A nanobody against a Thermoanaerobacter transcriptional antiterminator

The target was a transcriptional antiterminator from Thermoanaerobacter, possibly a single domain of the full protein. The site combined strand, loop and helix, and was rich in charged side chains.

Target sequence: MYRVIKVLNNNVCMAKDDKNVECIVVGKGIGFGKRPGDIIEEDKLEKIFYVQEDVNKIKFSELMEKIRGDVIGIAEEIIAMAERIKSKKLNEHIHIALADHIAFAIERINMGIEIKTLLI

Starting nanobody (VHH, 113 residues): DVQLQASGGGSVQAGGSLRLSCVASQNLSDDARVGWYRQVPGSQRERVALIYDDYISYAGSVEGRFTISRDNAKNSIYLQMNNLKPEDSAVYYCRALQYYSYWGQGTQVTVSS

The two are predicted to dock like this:
């Protein structure tokens, strides 16, 4: 049984597993219509991630406070797809690094749009 | 991708036993989450049993009657079902979750009064 802690997007949630351990759950529609405390529909569960190293847990928690949940959700979907295609576990810090890169890239694009609008 | 082949379903009288088997097309690591789910028409699949590493969990309705096991040398997952009841009648699915979620084809279990 997986209990929702936070919905990141329609396809990604933070949850607690049977052992009350925090995890990231990924699946099509898994977060749709869900709220904190709700139970995950296990039919929709395609991938589970755990951040096990204490230093990475702290970094991921900080990430959750400063980056939009939907951006973090996109990063987790990409990691899930990459692990499926490669049939290989990626390094745990990718959960922090990829979300940071996506957020930074989005910020650069938004600043570029604002600069272009001012020059017109 | 992992292919799963489930077998061992059938018809049995209440109080009887069945053993379900599920064979994976490739090795699954010890930390892969493997389990059995069941579905009656009109309902969502419900988890019956789960095993990964040294952890085993059962649904309350089957605890004490069902036993999940795995044999990594044979790439096989088993569900021993004892003292079967009519409410255990369902399509049973094996599932493996490692790099992605893979489902076996269902096997029908029918328990008559």
């Amino acid at each position: 049984m997986y209990r929702v802690i936070k919905v990141l997007n329609n396809n990604v949630c933070m949850a607690k597993d049977d052992k009350n351990v925090e995890c990231i759950v990924v699946g099509k529609g898994i977060g749709f219509g869900k709220r904190p405390g709700d139970i995950i529909e296990e039919d929709k569960l395609e991938k589970i991630f755990y951040v096990q190293e204490d230093v990475n847990k702290i970094k991921f928690s900080e990430l959750m406070e400063k980056i939009r949940g939907d951006v973090i959700g996109i990063a987790e979907e990409i990691i899930a797809m990459a692990e499926r295609i490669k049939s290989k576990k990626l390094n745990e810090h990718i959960h922090i690094a990829l979300a940071d890169h996506i957020a930074f890239a989005i910020e650069r694009i938004n600043m570029g749009i604002e600069i272009k609008t001012l020059l017109i | 991708d992992v292919q799963l082949q489930a077998s061992g379903g059938g018809s049995v009288q209440a109080g009887g036993s069945l053993r379900l088997s599920c064979v994976a097309s490739q090795n699954l690591s010890d930390d892969a989450r493997v389990g059995w789910y069941r579905q009656v028409p009109g309902s969502q699949r419900e988890r019956v049993a789960l095993i990964y590493d040294d952890y085993i969990s059962y649904a309350g309705s089957v605890e004490g009657r069902f036993t999940i096991s795995r044999d990594n040398a044979k790439n096989s997952i088993y569900l021993q079902m004892n003292n079967l009841k009519p409410e255990d009648s369902a399509v049973y699915y094996c599932r493996a979750l490692q790099y992605y979620s893979y489902w076996g084809q269902g096997t029908q279990v029918t328990v008559s009064s």

The site took in the target's N-terminus, Asp17 to Lys19, much of Glu41 to Tyr50, and a helix carrying Ala80, Glu83 and Arg84. Numbering runs sequentially along each chain and follows no antibody scheme. All structures and binding effects here were computed, not measured, and may be mistaken. Each round made substitutions in the working design, meaning the best nanobody so far, and was compared with it.

1. R95P/Y99E/Y100L, all in CDR3, came out far behind in the prediction. The binder's Arg95 had hydrogen-bonded to the backbone of target Glu42 and Leu45. Its Tyr99 had rested against target Ser87, Lys88 and Lys89, and its Tyr100 against target Glu46 and Arg84. The variant could not be placed reliably. Proline restricts the backbone and two aromatic rings were gone, but no single substitution could be blamed.

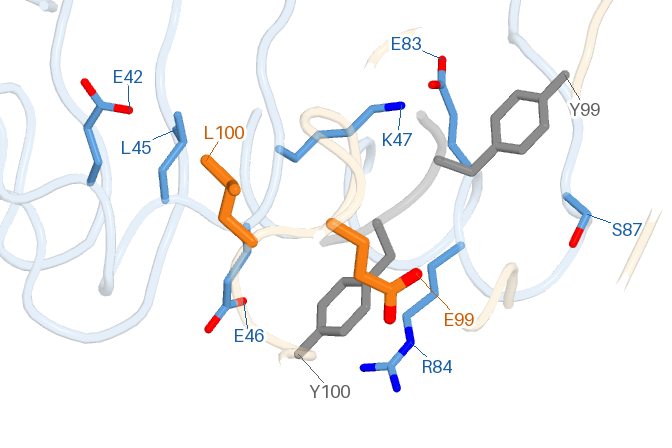
Y99E/Y100L laid onto the earlier pose near target Glu46, Arg84 and Ser87, with old side chains gray, new ones orange and target residues blue. The close-ups each come from a single predicted structure, whose polar contacts are dashed; the text counts only contacts that most of the models share.

2. R33Q, in CDR1, was far inferior by the score. The binder's Arg33 had formed a salt bridge with target Asp17 and had both touched and hydrogen-bonded to target Tyr50. Glutamine can hydrogen-bond but is shorter and neutral. No dependable complex emerged, suggesting that this design relied on arginine's charge or reach.

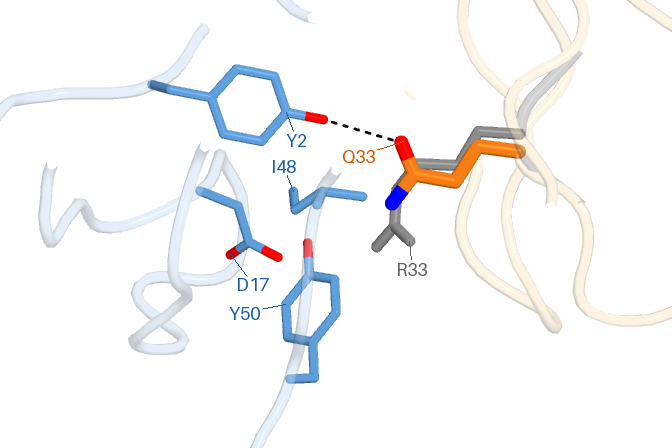
R33Q with target Tyr2, Asp17, Ile48 and Tyr50.

3. Y52R, in CDR2, was expected to be a much weaker binder. The binder's Tyr52 had lain against target Lys19, and the variant's placement was uncertain. An aromatic ring can cradle the hydrocarbon part of a lysine, whereas arginine may have brought an unwelcome positive charge beside it.

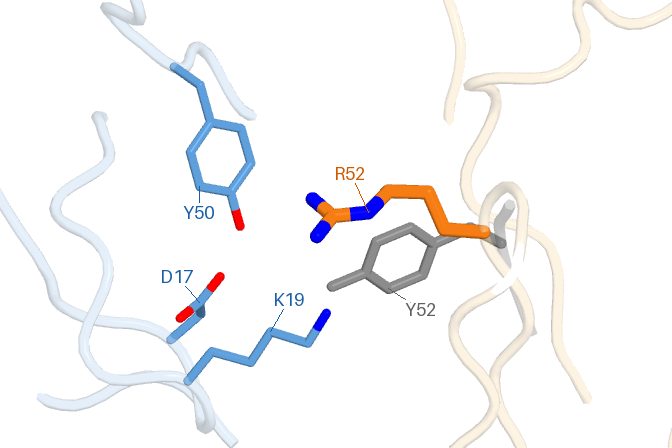
Y52R with target Asp17, Lys19 and Tyr50.

4. With L50V, also in CDR2, the design fell far behind in the prediction and had no trustworthy pose. The binder's Leu50 had only grazed target Asp18, too little to explain the drop. The shorter, beta-branched valine might have supported neighboring binder side chains less well.

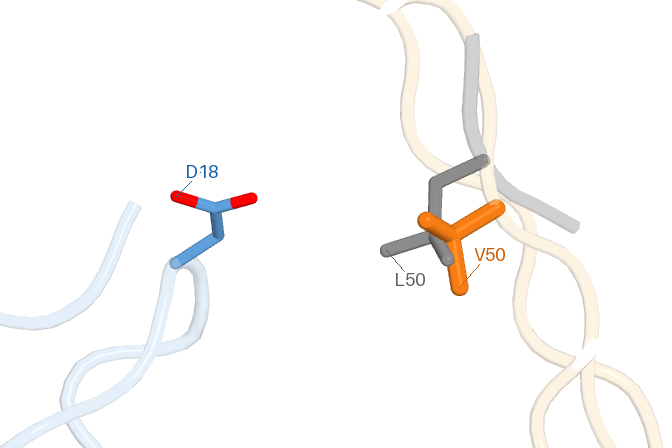
L50V beside target Asp18.

5. D53G left the design far inferior by the score, without a credible docking arrangement. The binder's Asp53, in CDR2, had made no steady contact with the target, so lost contacts offered no explanation. Aspartate may have mattered for the loop's shape or charge.

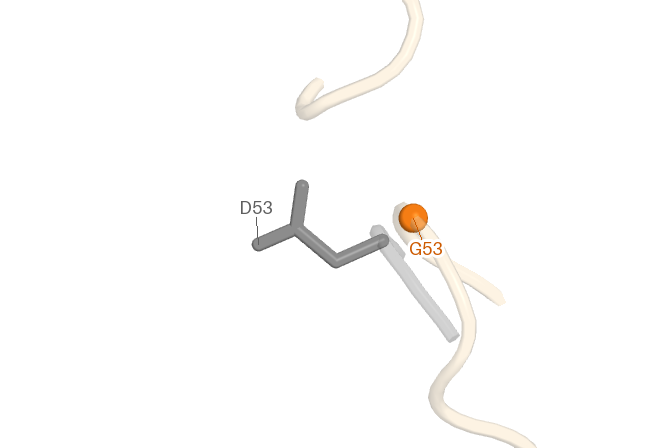
D53G, with no target residue close enough to be drawn.

6. The CDR3 substitution S101D was expected to make a far weaker binder. The binder's Ser101 had hydrogen-bonded to the backbone of target Leu45 and sat against target Glu46, sharing a main-chain hydrogen bond with it. No reliable pose remained. Aspartate probably fitted poorly because it cannot donate a bond as serine's hydroxyl does, and it put a negative charge beside a glutamate.

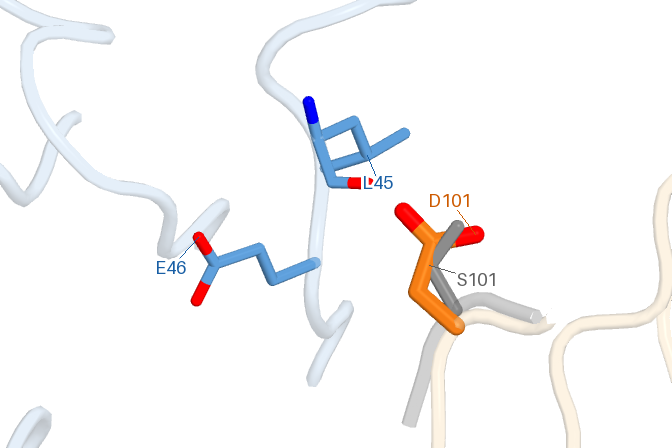
S101D laid onto the earlier pose, with target Leu45 and Glu46.

7. Y100W came out ahead in the prediction. The binder's Trp100 kept tyrosine's contacts with target Glu46 and Arg84 and also reached target Ala80. The larger indole ring plausibly covered more of the nonpolar surface between strand and helix, including the hydrocarbon stems of the charged residues. This became the working design.

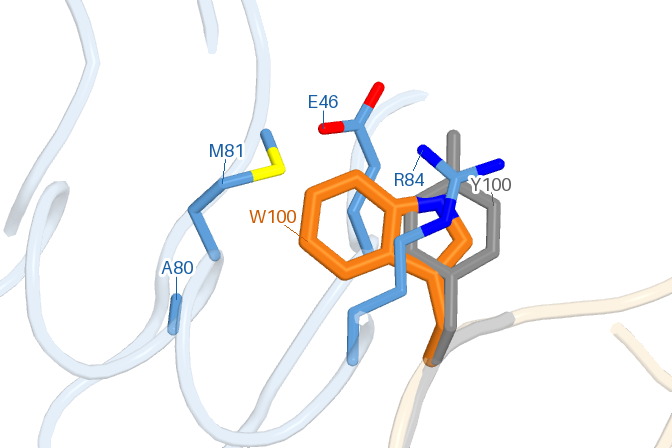
Y100W among target Glu46, Ala80, Met81 and Arg84.

8. R95V/Y99W/W100H proved far inferior by the score, and its pose was unresolved. The binder gave up Arg95's bonds to the backbone of target Glu42 and Leu45, along with a salt bridge it now made to Glu42. It also replaced the ring lying along target Ser87 to Lys89. The small, polar His100 probably covered less of the target than tryptophan had, though its effect was not isolated.

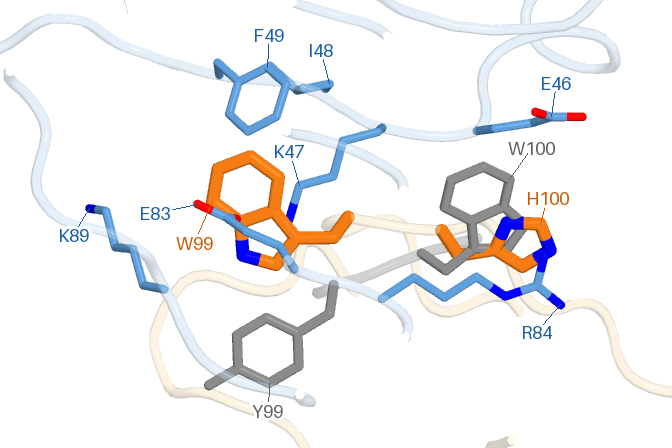
Y99W/W100H laid onto the earlier pose, near target Glu46, Lys47, Arg84 and Lys89.

9. R95M was expected to be a stronger binder. The binder's Met95 made no steady target contact, giving up arginine's bonds to target Glu42 and Leu45. Elsewhere, binder Arg33 gained a hydrogen bond to target Tyr2, and binder Tyr55 gained a hydrogen bond and close contact with target Asp18. The benefit may therefore have come indirectly, from a small resettling of the interface. The working design now carried Met95 and Trp100.

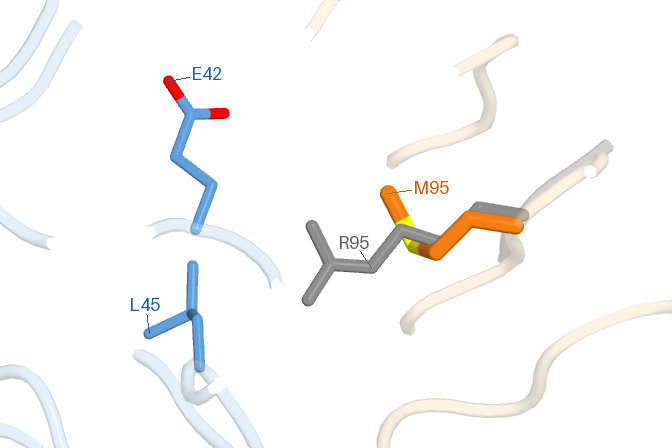
R95M with target Glu42 and Leu45.

10. Y99G came out about level in the prediction. The binder's Tyr99 had touched target Ser87 and Lys88 and made a backbone hydrogen bond to target Lys47. Gly99 instead paired its main chain with that of target Ile48. Binder Arg33 and Asp54 gained salt bridges to target Asp17 and Lys19, while binder Asp1 and Asp31 lost theirs to target Arg84 and Lys89. Gains and losses apparently balanced, and the substitution was not kept.

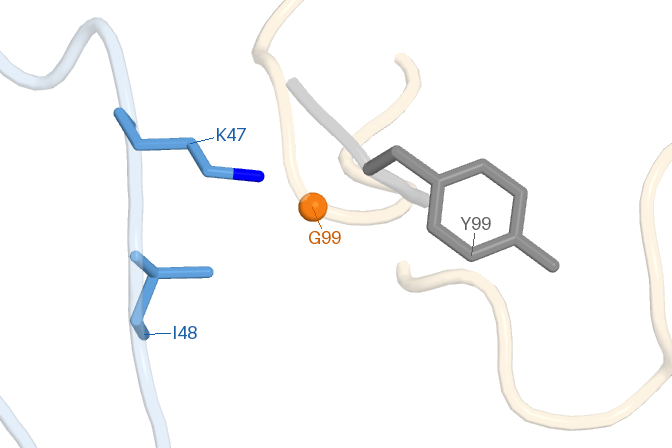
Y99G with target Lys47 and Ile48, the old binder laid onto the new pose.

11. Y52R/D54E/Y99H was far inferior by the score. The binder's Arg52 formed salt bridges with target Asp17 and Asp18, but sat close to the like charge of target Lys19. Binder Glu54, like the aspartate before it, made no steady contact, and binder His99 bonded to the backbone of target Ile48. The pose shifted, drawing binder Arg33 toward target Asp18 and Glu42. Repulsion from Lys19 would fit both this round and round 3, although three substitutions were in play here.

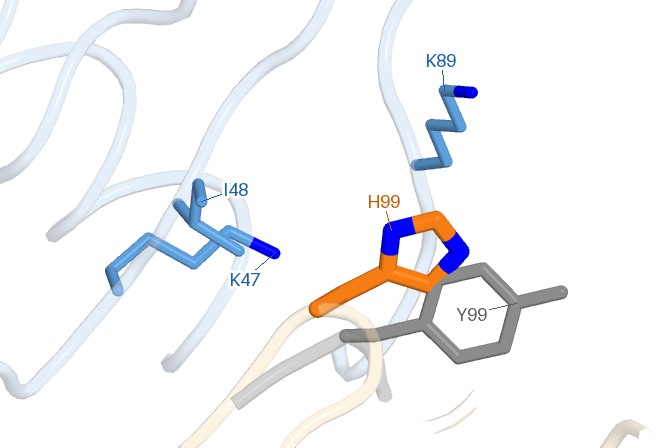
Y99H with target Lys47, Ile48 and Lys89, the old binder laid onto the new pose.

12. D54E/Y55N/Y99G was expected to be a much weaker binder. The binder's Tyr55, in CDR2, had hydrogen-bonded to target Asp18 and leaned on both Asp18 and Lys19, whereas Asn55 held neither. Binder Glu54 stayed unengaged, and Gly99 again bonded to target Ile48. The pose moved, and binder Arg33 lost its hydrogen bond to target Tyr50. Since Y99G alone had been neutral, the CDR2 pair was the likelier cause, particularly the missing ring.

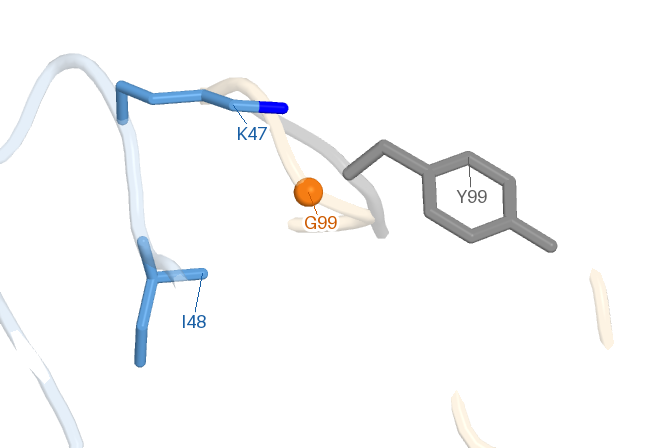
Y99G with target Lys47 and Ile48, the old binder laid onto the new pose.

13. R33Q, now on the design with Met95 and Trp100, finished far behind in the prediction. The binder's Arg33 had been hydrogen-bonding to target Tyr2 and Tyr50 and lying against target Ile48 and Tyr50. With glutamine no convincing pose was found, so arginine's reach seemed to matter in this setting too.

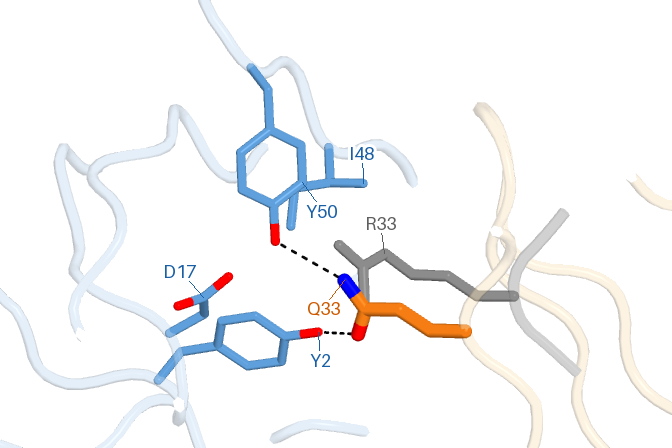
R33Q near target Tyr2, Asp17, Ile48 and Tyr50.

14. D31N, in CDR1, was about equal by the score. The binder's Asp31 had formed a salt bridge with target Lys89, and Asn31 made no steady contact, while binder Trp100 added a contact with target Lys47. The bridge probably contributed little, as is common for ion pairs exposed to water. The working design stayed unchanged.

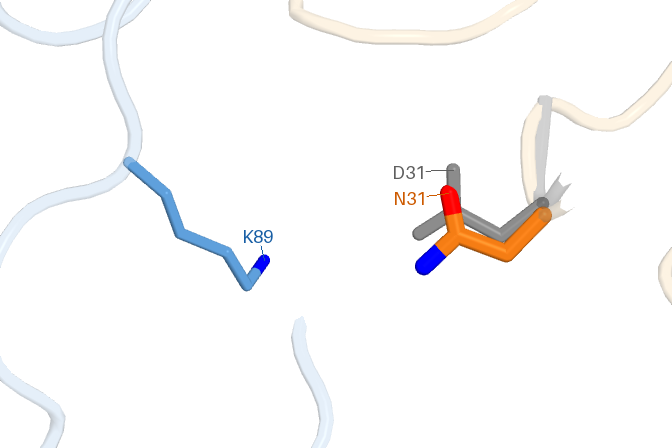
D31N beside target Lys89.

15. For D53M, the expectation was a far weaker binder. Neither aspartate nor methionine at binder position 53 contacted the target steadily, so the contacts did not account for it. With glycine also faring badly, something particular to aspartate, perhaps its charge or its support of the CDR2 turn, appeared to matter.

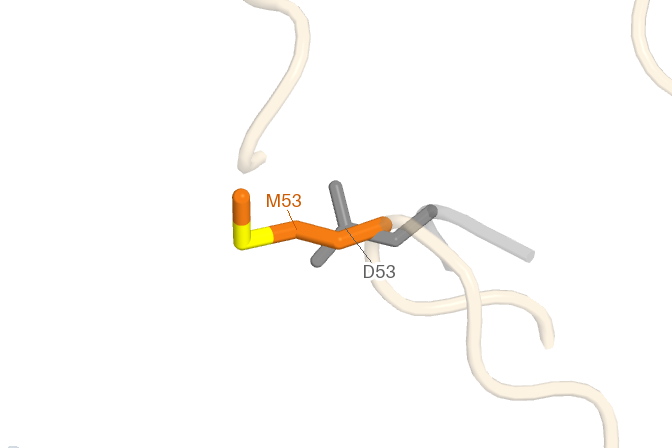
D53M, with no target residue near enough to be shown.

16. R33Q/M95R/Y99G came out ahead in the prediction and became the working design. The binder's Gln33 kept the hydrogen bonds to target Tyr2 and Tyr50, and now rested against Tyr2. The restored Arg95 formed a salt bridge with target Glu42, and Gly99 paired with the backbone of target Ile48. Binder Leu50 settled against target Asp18 and binder Tyr52 hydrogen-bonded to target Asp17, while the bond from binder Tyr55 to Asp18 was lost. R33Q alone had twice done badly, Y99G had been neutral, and Met95 had earlier beaten arginine, so the gain belonged to the combination. Perhaps glycine let CDR3 sit in a way that brought the shorter glutamine within reach of its partners.

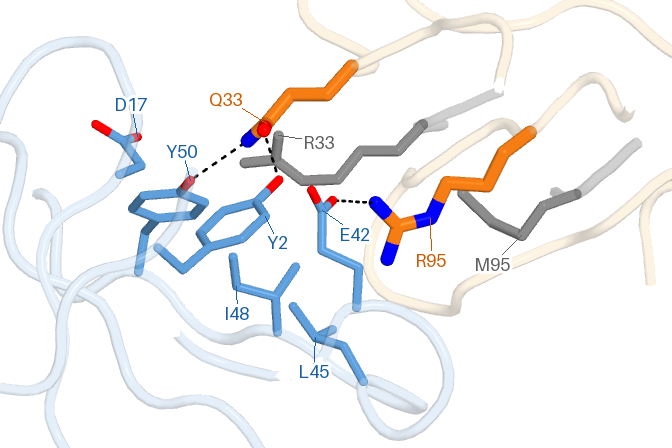
R33Q/M95R with target Tyr2, Asp17, Glu42, Leu45, Ile48 and Tyr50.

The round 16 design was the best overall. It differed from the start by R33Q/Y99G/Y100W, was far superior to it by the score, and had a confidently predicted interface.

Final sequence: DVQLQASGGGSVQAGGSLRLSCVASQNLSDDAQVGWYRQVPGSQRERVALIYDDYISYAGSVEGRFTISRDNAKNSIYLQMNNLKPEDSAVYYCRALQGWSYWGQGTQVTVSS

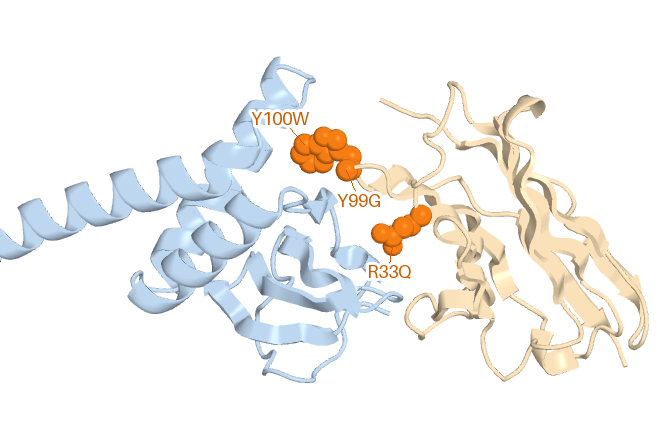
The final complex, with the target pale blue, the binder pale orange and side chains that differ from the start as orange spheres.

The predictions favored a CDR3 that ran along the target's Leu45 to Ile48 segment. Binder Gly99 and Ser101 supplied main-chain hydrogen bonds, Leu97 gave nonpolar contact with target Tyr2, Leu45 and Ile48, and a large aromatic, Trp100, lay between target Glu46 and the helix bearing Ala80 and Arg84. Position 33 called for a hydrogen-bonding partner for target Tyr2 and Tyr50, with glutamine succeeding only alongside Arg95, Gly99 and Trp100. Position 95 could be methionine or arginine, depending on the rest.

Around target Asp17 to Lys19, the predictions favored keeping binder Leu50, the rings of Tyr52 and Tyr55, and Asp53, which formed a salt bridge with Lys19 in the final model. The binder's framework residues Tyr37, Gln44, Arg45 and Arg47 met the target's acidic Glu41 to Asp43 stretch, though they were never varied. The predictions argued against a positive charge at binder position 52, a negative one at 101, shortening Leu50, replacing Asp53, or changing Arg33 to glutamine on its own.